Q: The target is a SprT-like domain-containing protein from Holophagaceae.

Target sequence: MSRCAGLFVIEKDRRGIWRPEIRLSTPLLRRRDWPWPVQVCGCNCRNPEDVVRRILEHELLHYKLWKDGVDWGHTDRFRDLAWAAFSHQSITHGIGTEA

Starting nanobody sequence: QLQLVESGGGLVQAGGSLRLSCTASGFTYYMGWFRQGPGKEREFVASINTNDGSTYYADSVKGRFTISRDNAKNTLYLQMNSLKSEDTAVYYCAAVRGYGSGYIDDSTMFSYWGKGTRVTVSS

Backbone model:
């Protein structure tokens, strides 16, 4: 089981209004010893910027669905949107070795 | 607003067992336990993804502690067995309404914290 790379978070602000947040893993942001290429969200990544981008794309899908008022978890709708919008081949971050 | 209330702390002999509880006032996706010993920084103990039930443990407690959750009661548990003096700490319950996969062991990922419950392990 791998460390969670990012979270889509919904919390109330000090005014009682629900606010979305994206939180990224600090160890992931600081990592420099990646075994390139690596897969993130089923996409090949060749540098740290690719890794962060794919994770952010994943969290933005949660945001889009939340904003649309539908189930924003890892549903079939999430999978279809992930593929259509970003060509993600995995609905989890699935950080691993080359494809 | 989410409130977390810990209970179950106390004094216990080395080798003994103790069960901590944490009641959450609402639904969360991740919950966990952290602890802070005298003069030390707060450290990760265990976490659970409440959606799929997966768990993760710090190496120092693996095999001795068990995290679990009763989803119907929104209550998180930490069963602590084979306690050692180095387990002496204030134990904090933590939670976040964050959707993700994998484990969380980073305190900055959590939004809500209980006030803590004190565990003292005597030799």
């Amino acid at each position: 089981m791998s460390r969670c790379a990012g979270l889509f978070v919904i919390e109330k602000d000090r005014r009682g209004i629900w606010r979305p947040e994206i939180r990224l893993s600090t160890p992931l942001l600081r990592r420099r010893d990646w075994p390139w290429p690596v897969q993130v969200c089923g996409c090949n990544c060749r540098n740290p910027e690719d890794v962060v981008r794919r994770i952010l794309e994943h969290e933005l899908l949660h945001y889009k669905l939340w904003k649309d008022g539908v189930d924003w978890g890892h549903t079939d709708r999430f999978r279809d949107l992930a593929w259509a919008a970003f060509s993600h081949q995995s609905i989890t971050h699935g950080i691993g070795t080359e494809a | 607003q989410l409130q977390l209330v810990e209970s179950g702390g106390g004094l216990v002999q080395a080798g003994g067992s103790l069960r901590l509880s944490c009641t959450a006032s609402g639904f969360t996706y991740y919950m966990g336990w952290f602890r802070q010993g005298p003069g030390k920084e707060r450290e990760f103990v265990a976490s659970i993804n409440t959606n799929d039930g997966s768990t993760y443990y710090a190496d120092s407690v693996k095999g001795r502690f068990t995290i679990s959750r009763d989803n119907a009661k929104n209550t998180l548990y930490l069963q602590m067995n084979s306690l050692k003096s180095e387990d002496t700490a204030v134990y904090y319950c933590a939670a976040v309404r964050g959707y993700g996969s994998g484990y969380i062991d980073d305190s900055t990922m959590f939004s809500y914290w209980g006030k803590g419950t004190r565990v003292t392990v005597s030799s």

A: All the structures and binding effects discussed here are computed, not measured.

Q: The first candidate swaps G100P in the binder. The glycine only grazes target C4, G6 and L7. What happens?

A: Predicted affinity rises, and this candidate becomes the incumbent, the design to build on. The proline rests against target C4 and L7, and binder S101 now reaches target T92 and H93. Binder Y30 and Y99 give up some contacts, but a stiffer, better-seated loop may outweigh that.

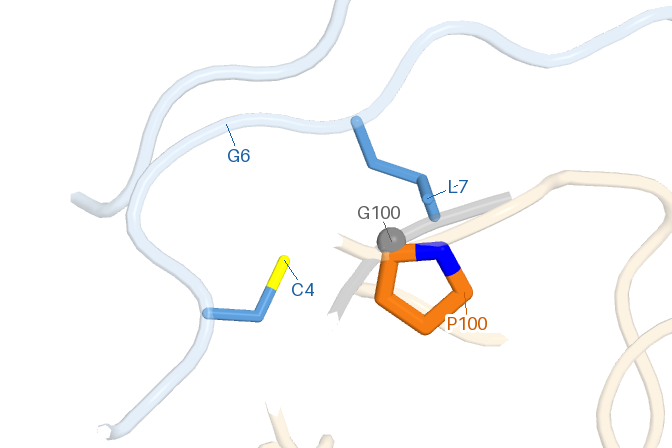
G100P beside target C4, G6 and L7, with the old side chain gray, the new one orange and target residues blue. Throughout, dashed lines are the polar contacts of just the one model drawn; the text counts only contacts that most of the models share.

Q: Binder F110 makes only glancing contact with target R23. What does F110K do?

A: Predicted binding is far weaker, and the binder has no reliable placement. A positive charge near the target arginine may be unfavorable, or the phenylalanine may support the binder's own loop.

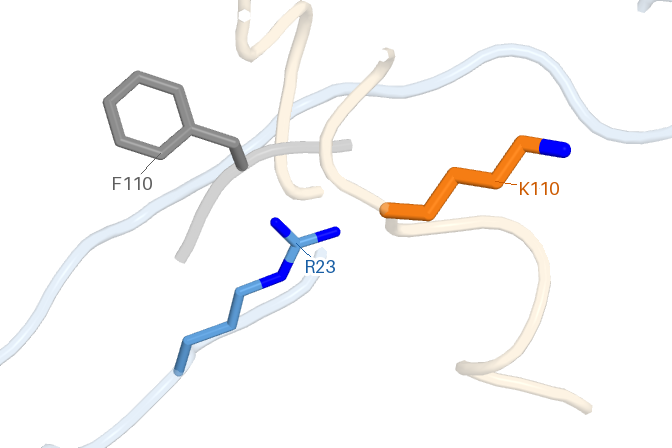
F110K, laid onto the earlier design's pose, near target R23.

Q: Binder D105 forms a salt bridge with target R3. How does D105W fare?

A: It is predicted to be beneficial and is carried forward. The tryptophan lies against target R3 and P27, while binder D106 gains a hydrogen bond to target S25 and binder M109 meets target L7. Broad packing probably offers more here than an exposed charge pair.

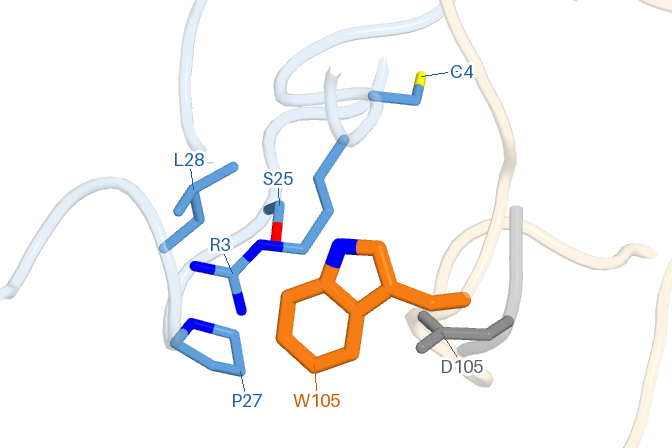
D105W with target R3, S25 and P27.

Q: And D106W next door? The aspartate has that bond to target S25 and also touches P27.

A: Predicted affinity falls sharply, and no dependable binding geometry emerges. The site may need the hydrogen bond, or lack room for another large ring. D106 stays.

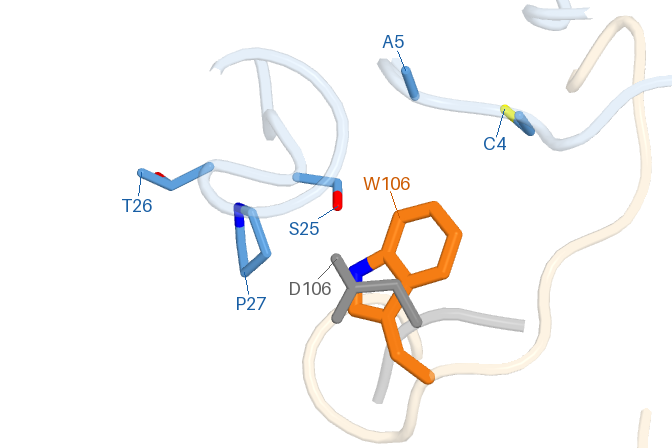
D106W near target S25, T26 and P27.

Q: Binder S111 hydrogen-bonds to target E11 and R23 and sits against E11. What about S111A?

A: Predicted affinity decreases. Alanine still touches target E11 but has no hydroxyl for those bonds, which is the likely cost. The backbone of binder F110 gains a bond to target R23, while binder I104 loses contact with target L7.

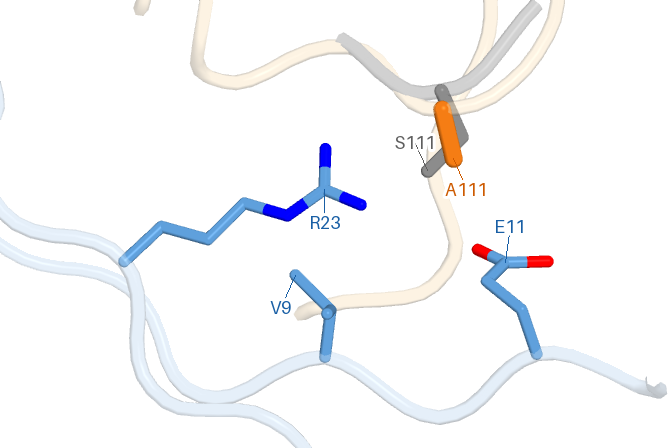
S111A with target V9, E11 and R23.

Q: Suppose the same serine takes a longer side chain, with S111M?

A: Predicted binding is much weaker than the incumbent's. Methionine contacts target V9, E11 and R23, but the serine's bonds are gone, and binder R97 loses contacts with target E11 and W18. Despite small gains elsewhere, the bulk seems to disturb its neighbors.

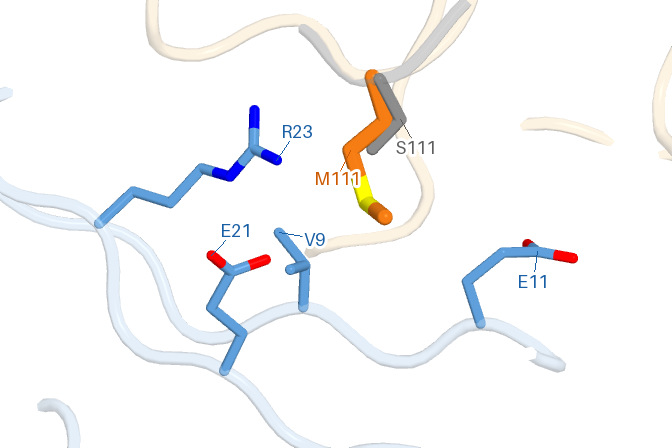
S111M among target V9, E11, E21 and R23.

Q: Binder S101 touches target T92 and H93 and hydrogen-bonds to the H93 backbone. What follows from S101G?

A: The swap is predicted to be deleterious. Glycine bonds to target H93 through its backbone, but the packing disappears. That loss, perhaps with added loop flexibility, could explain the drop.

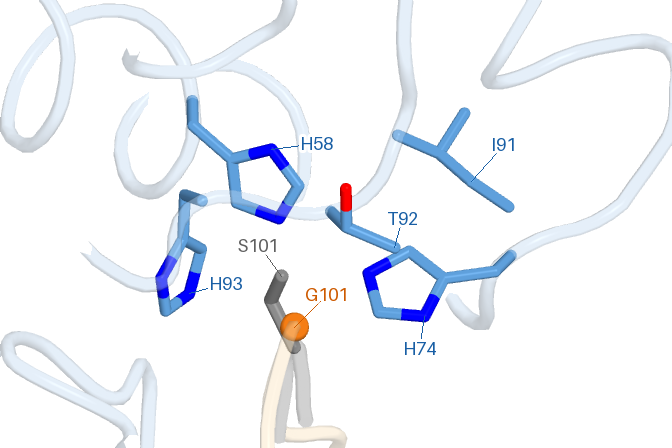
S101G near target I91, T92 and H93.

Q: The next candidate pairs D106S with Y112F. Binder D106 bonds to target S25 and touches P27, while binder Y112 both touches and bonds to target E11. What is the result?

A: Predicted affinity falls steeply, leaving no trustworthy model of the complex. Phenylalanine lacks the hydroxyl and serine may not reach as aspartate does, but the two effects cannot be separated. Neither swap is kept.

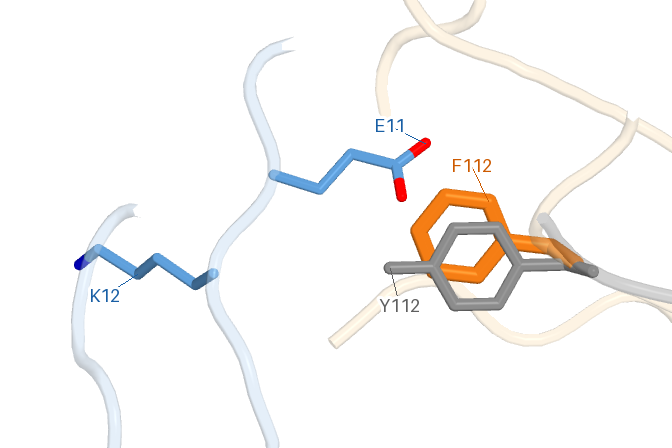
Y112F beside target E11 and K12.

Q: In the incumbent, binder Y99 leans on target W72 and G73. How about Y99V?

A: Predicted binding is stronger, making this the new incumbent. Valine keeps the contact with target W72, and binder F27 now reaches target W18. A compact, branched side chain may let the binder settle more comfortably.

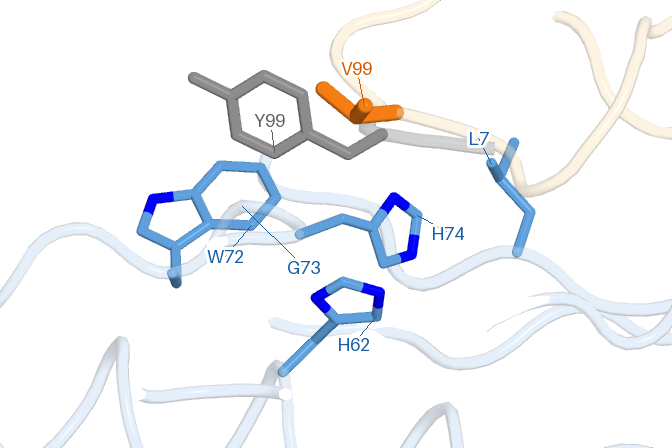
Y99V with target W72, G73 and H74.

Q: Binder Y103 lies along target M1, S2 and R3, bonds to R3, and pairs its backbone with those of S2 and C4. What does Y103F change?

A: It is predicted to be neutral, so the incumbent stands. Phenylalanine retains the packing and backbone bonds, loses the bond to target R3 and touches target E98. The hydroxyl appears dispensable.

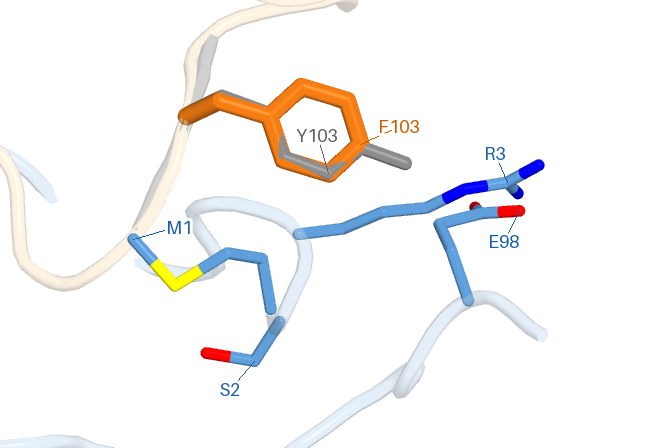
Y103F with target M1, S2, R3 and E98.

Q: What about Y29R together with R97N? Binder Y29 touches target W72. Binder R97 has backbone bonds to target I10 and E11, a salt bridge with E11, and packing against E11 and W18.

A: Predicted affinity increases, and both swaps join the incumbent. Binder R29 still meets target W72. Binder N97 keeps the backbone bonds, touches target I10 and adds a side-chain bond to its backbone. The salt bridge and the contacts with target W18 go, as does the bond from binder Y112 to target E11. A closer grip on the target strand could help, as could arginine against an aromatic ring, but neither swap can be credited alone.

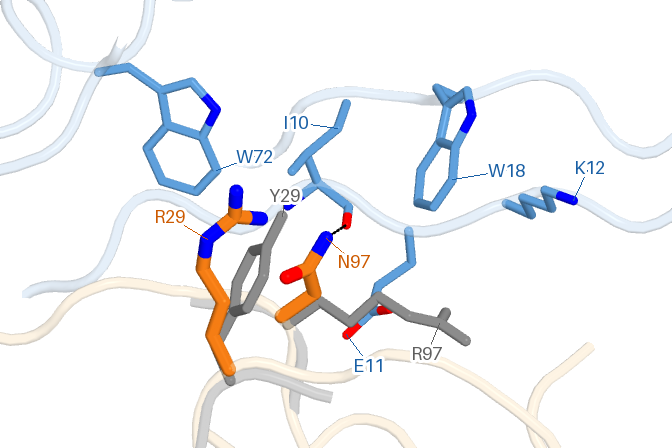
R97N and Y29R with target I10, E11, W18 and W72.

Q: Another candidate combines N97P and F110M. Binder N97 holds target I10 and E11 as just described, and binder F110 skims target R23. How does it compare?

A: Predicted binding is weaker. Proline touches target V9 and E11 and keeps a backbone bond to I10, but loses the asparagine's other bonds. Methionine hardly reaches target R23, and other contacts shift, with binder S111 losing its bond to target E11. Lost hydrogen bonds are a plausible cause, though either swap could be responsible.

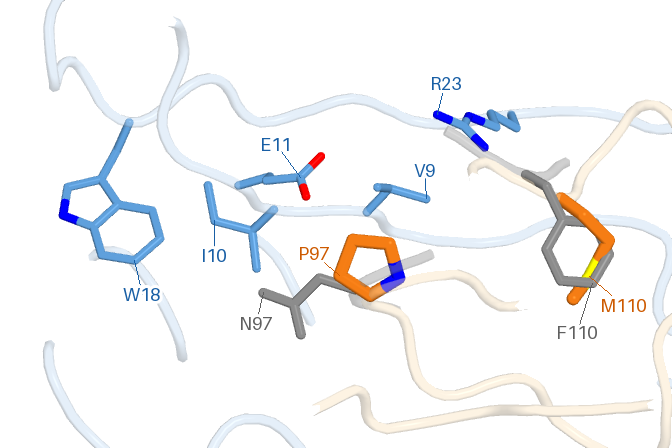
N97P and F110M with target V9, I10, E11 and R23.

Q: Binder P100 rests on target C4 and L7. What is the effect of P100N?

A: Predicted affinity falls. Asparagine only brushes target C4, L7 and H74. Binder V99 gains a backbone bond to target F8, but binder N97 and S111 lose some of their earlier packing. A flexible polar residue probably suits this nonpolar patch less well.

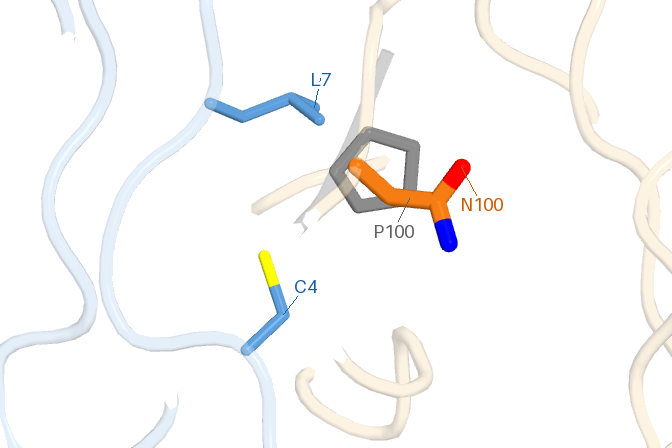
P100N beside target C4 and L7.

Q: Binder M109 nestles against target L7, R23, L24 and S25, with a backbone bond to R23. And M109Q?

A: That is predicted to be deleterious. Glutamine keeps the backbone bond, but its packing shrinks to target L7 alone. Since the side chains are similar in length, methionine's nonpolar character is probably what counts.

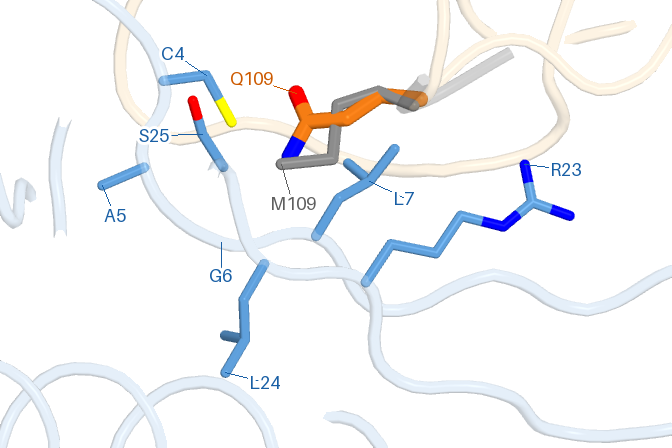
M109Q among target L7, R23, L24 and S25.

Q: What if V99I comes with Y103W? Binder V99 touches target W72, and binder Y103 lines target M1, S2 and R3, with backbone bonds to S2 and C4.

A: Predicted affinity is essentially unchanged, and the pair is not adopted. Isoleucine still meets target W72, while tryptophan touches target M1 and R3, keeps the backbone pairing and adds a bond to the S2 backbone. Both may be tolerated, although opposing effects could cancel.

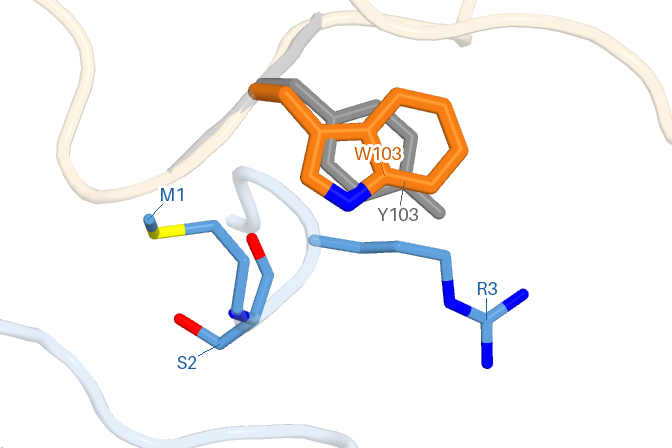
Y103W with target M1, S2 and R3.

Q: How does P100F do, replacing the binder proline that sits on target C4 and L7?

A: Predicted affinity decreases greatly. Phenylalanine touches the same target residues, and neighboring contacts shift as they do with P100N, so the contacts do not explain the size of the fall. Proline's compact shape and backbone constraint may matter more than nonpolar surface alone.

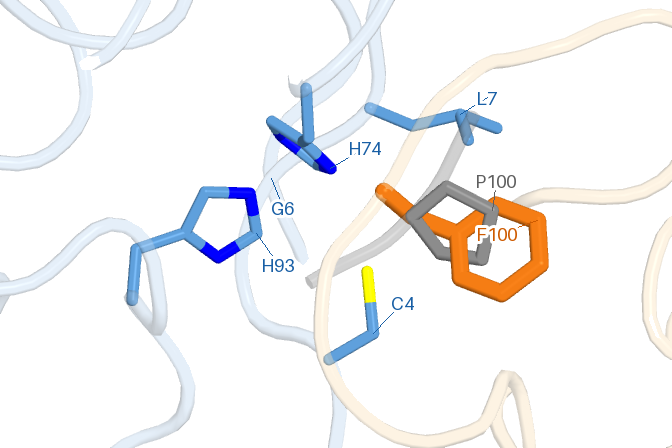
P100F near target C4, G6, L7, H74 and H93.

Q: Which design comes out best overall?

A: The incumbent carrying G100P, D105W, Y99V, Y29R and R97N. Its predicted binding is far stronger than the starting nanobody's, and its interface is modelled with confidence.

Its sequence: QLQLVESGGGLVQAGGSLRLSCTASGFTRYMGWFRQGPGKEREFVASINTNDGSTYYADSVKGRFTISRDNAKNTLYLQMNSLKSEDTAVYYCAAVNGVPSGYIWDSTMFSYWGKGTRVTVSS

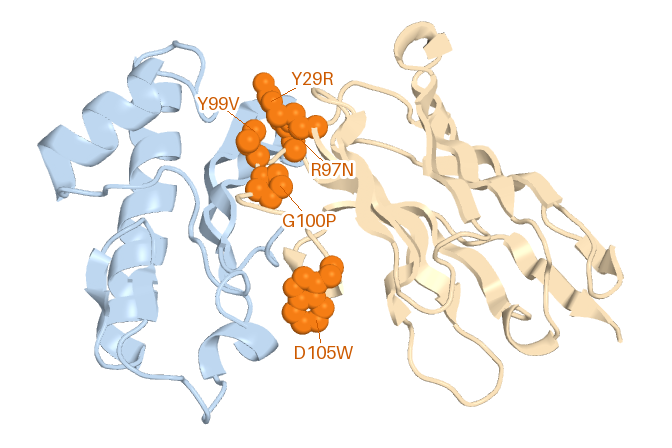
The whole final complex, with the target pale blue, the binder pale orange and side chains that differ from the start as orange spheres.

Q: So what does this target want from a binder?

A: The predictions favor an interface carried mainly by the binder's long loop, from V96 to Y112. Its nonpolar center gathers binder V96, P100, I104 and M109 around target L7, with rigid proline preferred at 100 and methionine over glutamine at 109.

Along the target's N-terminus, they favor backbone pairing from binder 103, where each aromatic tried is accommodated, and tryptophan at binder 105 against target R3 and P27. At target W72, a compact branched residue at binder 99 does better than tyrosine. Binder R29 and N97 are favored as a pair.

Small polar side chains supply the predicted hydrogen bonds: binder N97 to target I10, binder S101 to target H93, binder D106 to target S25, and binder S111 to target E11 and R23. Neither starting salt bridge appears essential.

In the binder, the predictions argue against bulk at 100, 106 or 111, against trimming away the serine hydroxyls at 101 or 111, and against lysine at 110, even though F110 scarcely meets the target.